User: The target is a bacterial DUF3791 domain-containing protein: MNLDITNENLYLLLPGKVSRVAQIYAHEHHVTLIEALRCFYHSDTYKRLADESTKLWHYGPVALYQELVDELKQRGSE

The starting binder is a nanobody, numbered sequentially: EVQLLESGGGEVQPGGSLRLSCAASGFTFSSYYMSWYRQAPGKQREWVSTILLAGTTLYAESVKGRFTISRDNAKNTLYLQMSSLRAEDTAVYYCAAIRGLSKGYDEFAPENIDYWGQGTLVTVKP

Here is the predicted structure of the unmutated complex.
């Protein structure tokens, strides 16, 4: 797709990225896919991904997964 | 004194199989994403496969279905089972380690790798 990504068309990329990140999280942390999806959708990482100006939509699924894990560590006691 | 020592390379006929190993020492193996990269003559080093901390595997499209990455954290060893080998798989194969919890950039770019092995040559005869 040679379309410039904007806040109006970013939604075309999000389901694929969310699905891949949630699958990685579920497997790596031994939780259900539904638990992983809820975790990611409620995260600041997802809010940043859904905002075109952050440019996180350029990140691959492992990089997005790392952002999520880093966020949760920051919020958790460690 | 980090070491990544690859072995298992050699010559093989098209359609053949090889199993590469990478013995790791000098760092906490279980805390690193482990990867294989390869470099054919005259080409840039390219990503082949990565395995995450709890065993999630990722593959380049060119090897998907033919190569299997695995790790044994008790033995500090990374493996690559290669099957259905083709001439275009001829390359020096490198073991690589990257700390997974510290990266938020291009996930498999060679410049993000923390440690490299010396490489093992795989030759698939024409």
């Amino acid at each position: 797709m040679n379309l410039d990504i904007t806040n109006e068309n970013l939604y075309l990329l999000l389901p694929g990225k969310v699905s891949r990140v949630a699958q990685i999280y579920a497997h790596e942390h031994h939780v259900t896919l539904i638990e992983a999806l809820r975790c990611f959708y409620h995260s600041d990482t997802y809010k940043r991904l859904a905002d075109e100006s952050t440019k996180l939509w350029h990140y691959g699924p492992v990089a997005l997964y790392q952002e999520l894990v880093d966020e949760l560590k920051q919020r958790g006691s460690e | 004194e980090v070491q990544l020592l690859e072995s298992g390379g050699g010559e093989v006929q098209p359609g053949g199989s090889l199993r590469l190993s990478c013995a790791a020492s000098g760092f906490t193996f279980s805390s690193y994403y482990m990867s294989w990269y390869r470099q054919a003559p005259g080409k840039q080093r390219e990503w082949v496969s990565t395995i995450l901390l709890a065993g999630t595997t990722l593959y380049a499209e060119s090897v998907k279905g033919r190569f299997t990455i695995s790790r044994d954290n008790a033995k500090n060893t990374l493996y690559l089972q290669m099957s259905s080998l083709r001439a275009e798989d001829t390359a020096v194969y490198y073991c690589a380690a990257i700390r997974g919890l510290s990266k938020g950039y291009d996930e498999f770019a060679p410049e993000n790798i923390d440690y490299w092995g010396q490489g093992t040559l795989v030759t698939v005869k024409p």

All structures and outcomes here are computed predictions, not measurements.

What would you expect Glu107Phe in the binder to do to binding, if anything?

Model: It is predicted to weaken it greatly. Glu107, in the binder's CDR3 loop, rests against the target's Gly60, Val62 and Ala63 and hydrogen-bonds to the backbone of Val62 and Ala63. These lie at the start of a helix, where exposed backbone amides often welcome a negative charge. Phenylalanine offers neither charge nor hydrogen bonds, which may be why the variant has no reliable placement on the target. The starting design remains the incumbent, the best so far.

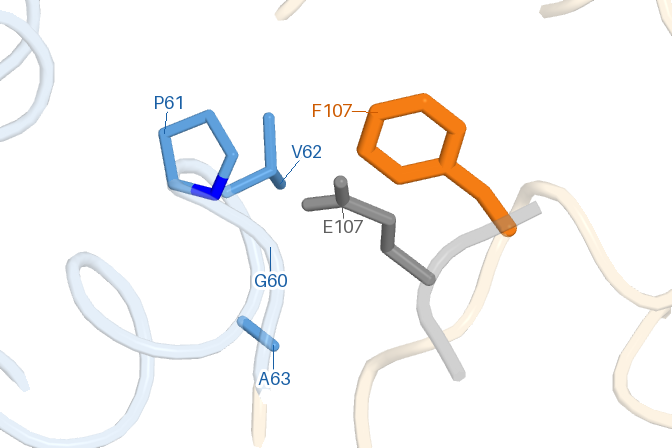
Glu107Phe is overlaid on the earlier pose, with the old side chain gray, the new one orange and the target's Gly60, Pro61, Val62 and Ala63 blue. Dashes in these pictures mark polar contacts in a single prediction; the description keeps to bonds found in a majority of the models.

User: If you tried Ala54Tyr, what outcome would you anticipate?

Model: A decline in predicted binding. The binder's Ala54, in CDR2, touches the target's Glu28 and hydrogen-bonds to it through the backbone. With tyrosine the binding arrangement becomes uncertain. The aromatic ring may suit this loop poorly, and alanine stays.

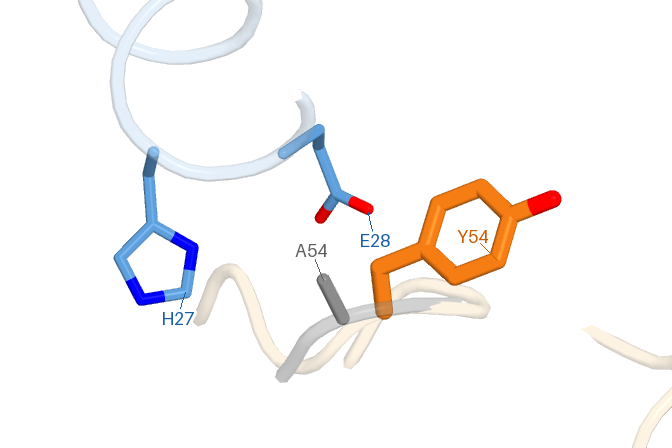
Ala54Tyr is shown with the target's His27 and Glu28.

User: True or false: the Phe108Leu variant would outperform the incumbent.

Model: False, it is predicted to underperform badly. Phe108 in CDR3 lies against the target's Val62, and with leucine no convincing complex emerges. Both side chains are hydrophobic, so the ring's size or flat shape probably matters. Phenylalanine is kept.

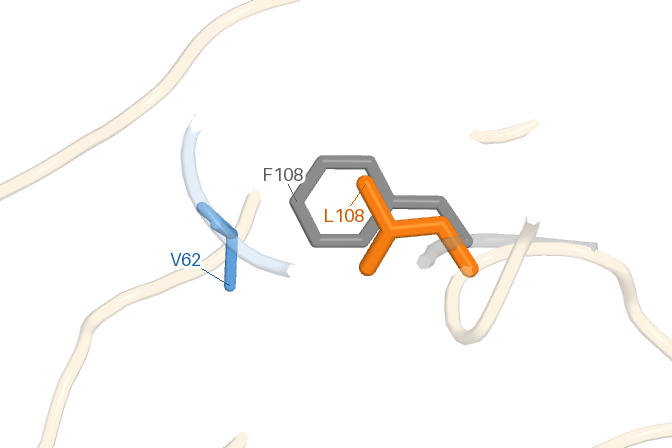
Phe108Leu is overlaid on the earlier pose beside the target's Val62.

User: Imagine a binder that differs from the incumbent only by Glu107Asp. How would its affinity compare?

Model: Its predicted affinity is lower, so the change is dropped. Aspartate keeps the charge but is one carbon shorter, and the binder's position is no longer well defined. It may fall short of the target backbone at Val62 and Ala63, which the starting design seems to depend on reaching.

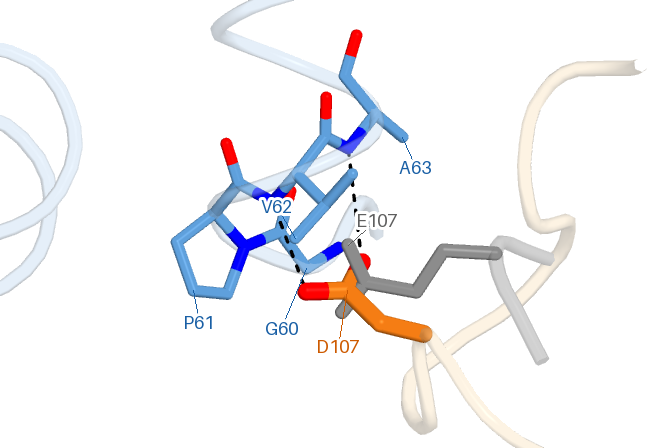
Glu107Asp appears with the target's Gly60, Pro61, Val62 and Ala63.

User: Up, down or flat: how does Gly100Arg affect binding?

Model: Up, in the prediction. Gly100 in CDR3 makes no consistent contact with the target, whereas arginine lies along the target's Gln66 and forms a salt bridge with its Asp70. A long, positive side chain apparently brings an acidic part of this helix within reach. This variant becomes the incumbent.

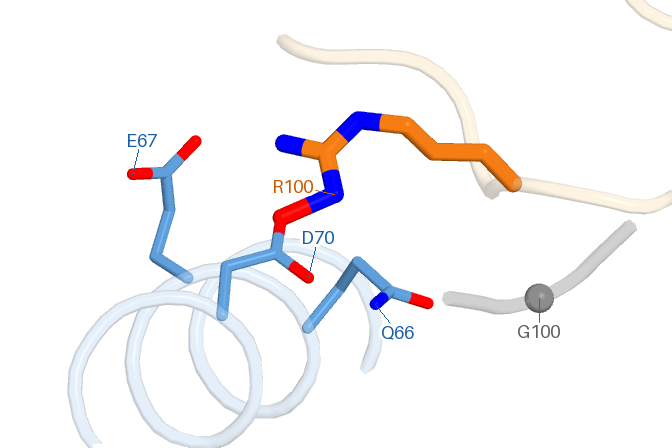
Gly100Arg is shown with the target's Gln66, Glu67 and Asp70.

User: Assess whether the Ala54Lys variant is likely to gain or lose affinity.

Model: It is predicted to lose affinity. Lysine keeps both alanine's contact with the target's Glu28 and the backbone hydrogen bond to it, so the contacts do not explain the loss. The incumbent retains alanine.

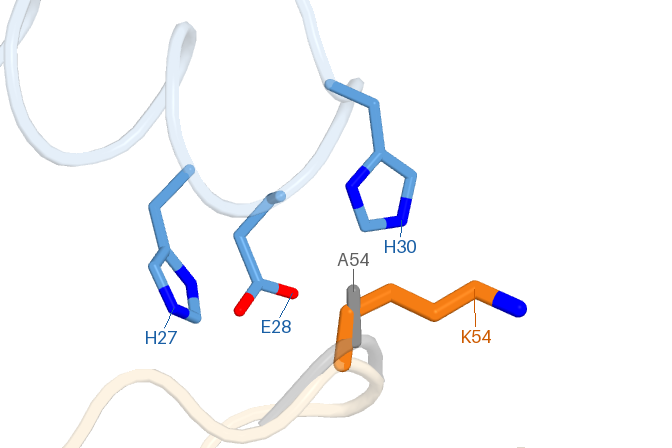
Ala54Lys appears beside the target's His27, Glu28 and His30.

User: What would you expect Arg100Lys to do to the strength of binding?

Model: Probably nothing, as the two are predicted to bind about equally. Like arginine, lysine meets the target's Gln66 and pairs with its Asp70. That suggests the useful feature is a positive charge on a long side chain. With no gain from the change, arginine stays.

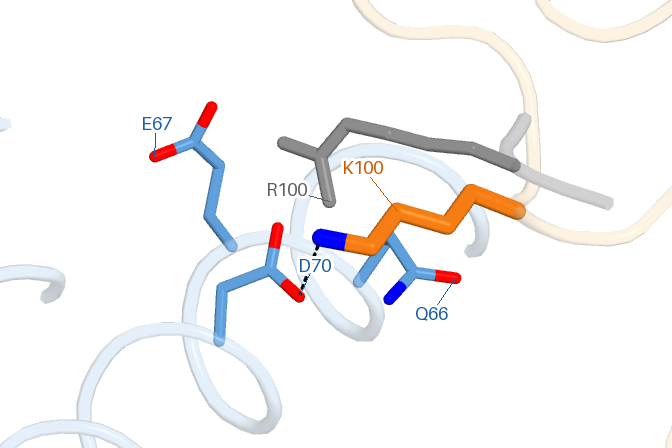
Arg100Lys is drawn with the target's Gln66, Glu67 and Asp70.

User: What outcome would you anticipate from Tyr105Gln?

Model: Essentially no change in predicted binding. Tyr105 in CDR3 leans on the target's His58 and hydrogen-bonds to it, while glutamine only grazes it. Those interactions seem to contribute little, a reminder that a modelled contact need not be an important one. The incumbent stands.

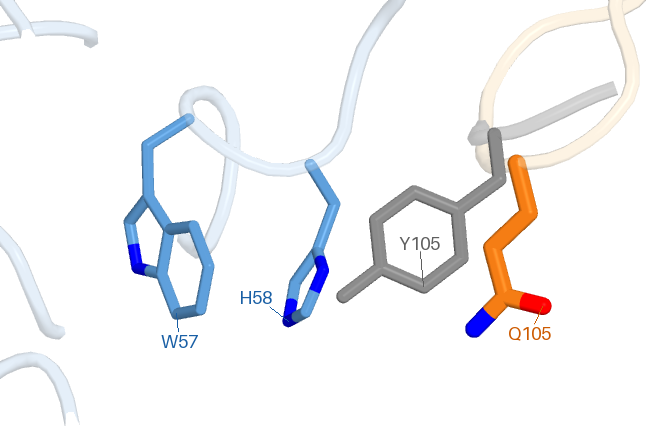
Tyr105Gln is shown with the target's Trp57 and His58.

User: True or false: Glu107Asp would outperform the incumbent now that the binder carries Arg100.

Model: False, the two are predicted to roughly tie. Aspartate still sits against the target's Gly60 and Val62 but lacks glutamate's hydrogen bonds to the backbone of Val62 and Ala63. The same change hurts the starting design, so the binder's Arg100 plausibly supplies enough extra support to make the loss tolerable. Glutamate is retained.

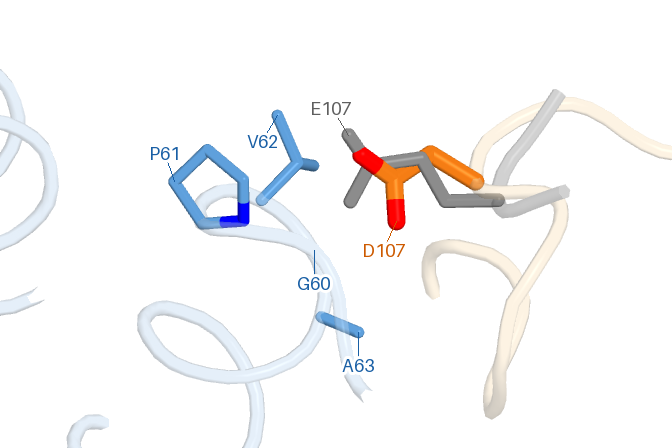
Glu107Asp is drawn beside the target's Gly60, Pro61, Val62 and Ala63.

User: Suppose the only difference from the incumbent is Glu107Met. How would affinity compare?

Model: It is computed to be lower. Methionine touches the target's Val62 and Ala63 but gives up the hydrogen bonds to their backbone and the contact with Gly60. Elsewhere, the target's His27 trades a hydrogen bond with the binder's Thr56 for one with the backbone of the binder's Ala54. Since aspartate is tolerated in this same design, the missing negative charge is a plausible cause. The change is set aside.

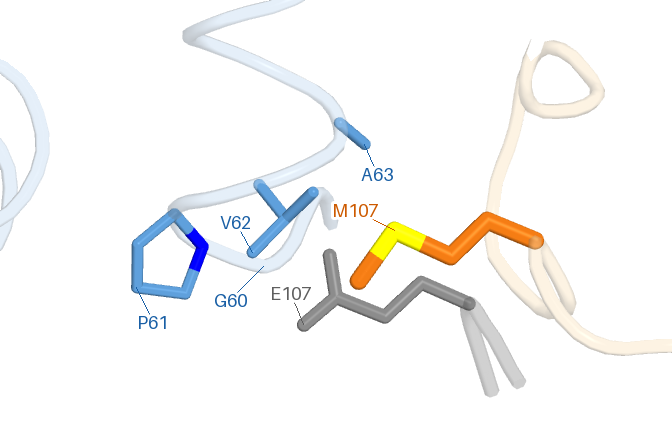
Glu107Met appears with the target's Gly60, Pro61, Val62 and Ala63.

User: Does Thr56Arg send binding up or down, or leave it flat?

Model: Sharply down, by the prediction. Thr56 in CDR2 hydrogen-bonds to the target's His27 and Glu28, and also nestles against Glu28 and bonds to it through the backbone. The arginine variant cannot be placed with confidence. A long side chain probably cannot reproduce this close polar fit, and threonine stays.

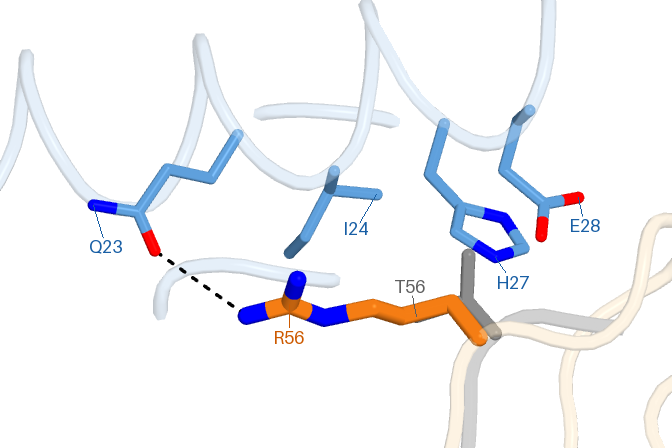
Thr56Arg is shown with the target's Gln23, Ile24, His27 and Glu28.

User: Is the Leu58Phe variant likely to gain or lose affinity?

Model: It is expected to gain affinity. Leu58 in CDR2 contacts the target's Val62, and phenylalanine keeps that contact while also reaching the target's Ile24. The larger ring seems to cover a hydrophobic patch spanning two helices. The incumbent is now Leu58Phe/Gly100Arg.

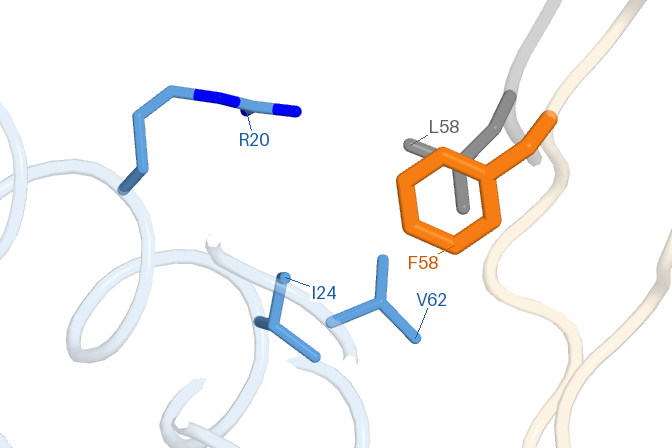
Leu58Phe appears with the target's Arg20, Ile24 and Val62.

User: What would you expect Arg100Lys to do in this incumbent?

Model: Probably nothing, with predicted binding about level. Here arginine forms salt bridges with the target's Glu67 and Asp70. Lysine keeps the Asp70 bridge and the contact with the target's Gln66 but lets go of Glu67. Meanwhile, the binder's Lys103 settles against Gln66 and Glu67 and pairs with the latter's charge, which may compensate. Arginine is carried forward.

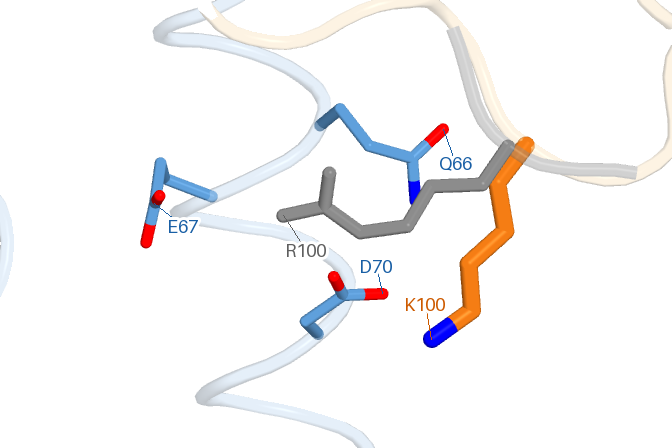
Arg100Lys is shown beside the target's Gln66, Glu67 and Asp70.

User: If you tried Glu107Tyr, what would you anticipate for binding?

Model: A predicted decline. Tyrosine keeps only the contact with the target's Val62, losing Gly60 and the hydrogen bonds to the target backbone. The target's Glu67 also switches its salt bridge from the binder's Arg100 to its Lys103. An uncharged side chain again seems a poor match for the start of this helix, and glutamate stays.

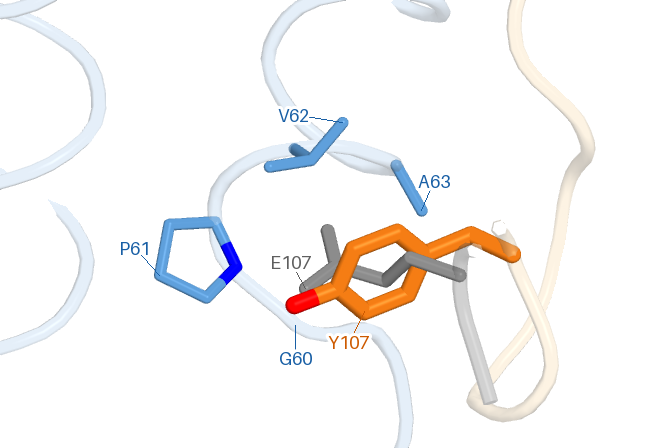
Glu107Tyr is drawn with the target's Gly60, Pro61, Val62 and Ala63.

User: True or false: the Ala54Glu variant would bind better than the incumbent.

Model: False, the prediction is about a tie. Glutamate preserves alanine's interactions with the target's Glu28, and also touches and hydrogen-bonds to the target's His30.

Across the interface, the binder's Lys103 gains contact with the target's Gln66 and Glu67 and a salt bridge to its Asp70. However, the binder's Tyr33 loses its hydrogen bond to Gln66, and the binder's Arg100 loses its Gln66 contact and Glu67 salt bridge. The gains and losses may cancel, and the incumbent is unchanged.

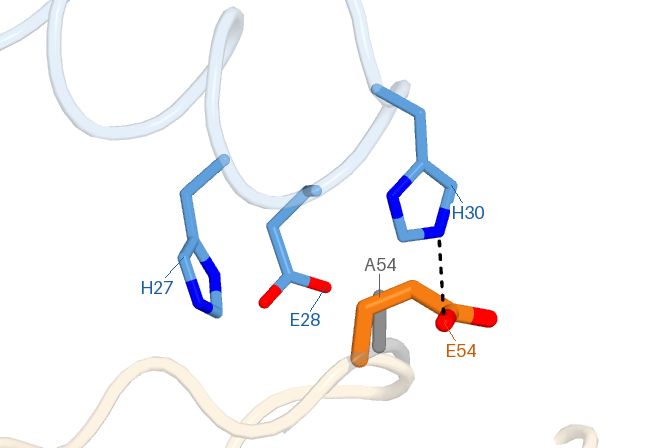
Ala54Glu appears with the target's His27, Glu28 and His30.

User: Imagine the incumbent with only Leu101Val added. How would its affinity compare?

Model: Its modelled affinity is higher. Leu101 in CDR3 rests on the target's Val62 and Gln66. Valine sits against the target's Val62 and Ala63 instead, keeping the backbone hydrogen bond to Gln66. The binder's Tyr33 now also meets Val62, and the backbone of its Arg99 bonds to Gln66, while its Tyr105 no longer leans on the target's His58. The shorter side chain may let the loop seat more snugly on the helix. This variant becomes the incumbent.

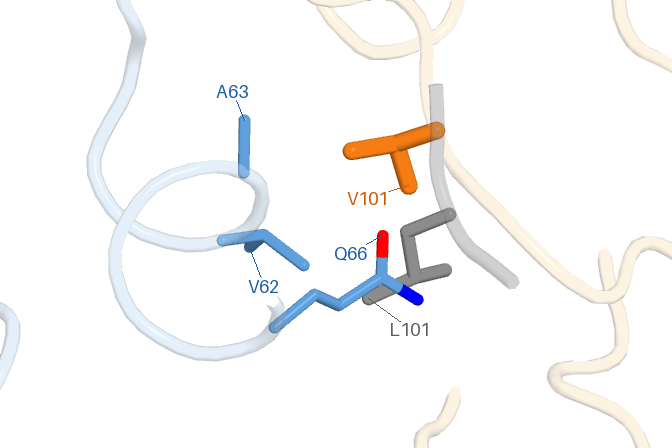
Leu101Val is shown with the target's Val62, Ala63 and Gln66.

User: Up, down or flat: what does Leu52Asp do to binding?

Model: Down, by a large predicted margin. Leu52 in CDR2 lies against the target's Glu28, and with aspartate no dependable binding arrangement is found. A likely reason is that the change removes a nonpolar contact and puts one negative charge beside another. Leucine is kept.

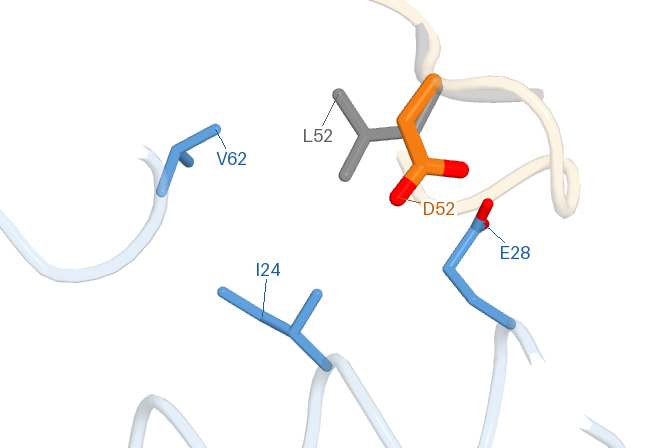
Leu52Asp is overlaid on the earlier pose near the target's Ile24, Glu28 and Val62.

User: Which design comes out best overall?

Model: Leu58Phe/Gly100Arg/Leu101Val, which has a confidently modelled interface and is predicted to bind far better than the start.

Its sequence is: EVQLLESGGGEVQPGGSLRLSCAASGFTFSSYYMSWYRQAPGKQREWVSTILLAGTTFYAESVKGRFTISRDNAKNTLYLQMSSLRAEDTAVYYCAAIRRVSKGYDEFAPENIDYWGQGTLVTVKP

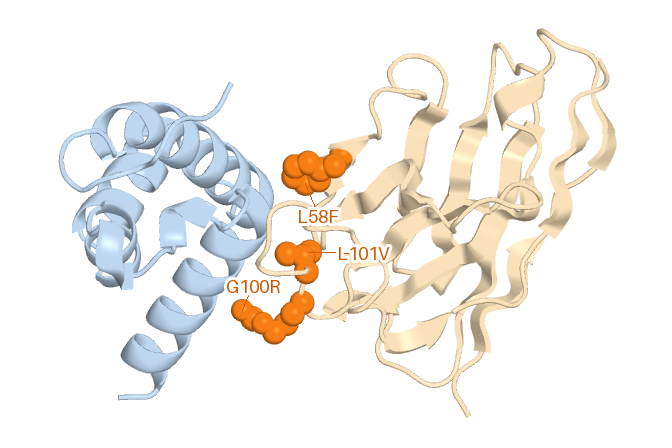
The whole final complex shows the target in pale blue, the binder in pale orange and the side chains that differ from the start as orange spheres.

User: What does this target want from a binder?

Model: The predictions favor a CDR2 that holds the target's Glu28 with backbone hydrogen bonds from binder residues Leu53 through Thr56, supported by nonpolar Leu52 and the small, polar side chain of Thr56. Alanine or glutamate serves at position 54.

Around the target's Val62, they favor hydrophobic side chains of particular shapes: phenylalanine at binder position 58, which also reaches the target's Ile24, phenylalanine at 108 and compact valine at 101.

They also favor well-placed charges. Binder position 107 prefers an acid at the start of the target helix, with glutamate more dependable than aspartate, and position 100 prefers arginine or lysine facing the target's Asp70. The binder's Tyr105 appears to matter less.

The binder changes they disfavor are aromatic residues or methionine at 107, aspartate at 52, arginine at 56, leucine at 108, and tyrosine or lysine at 54.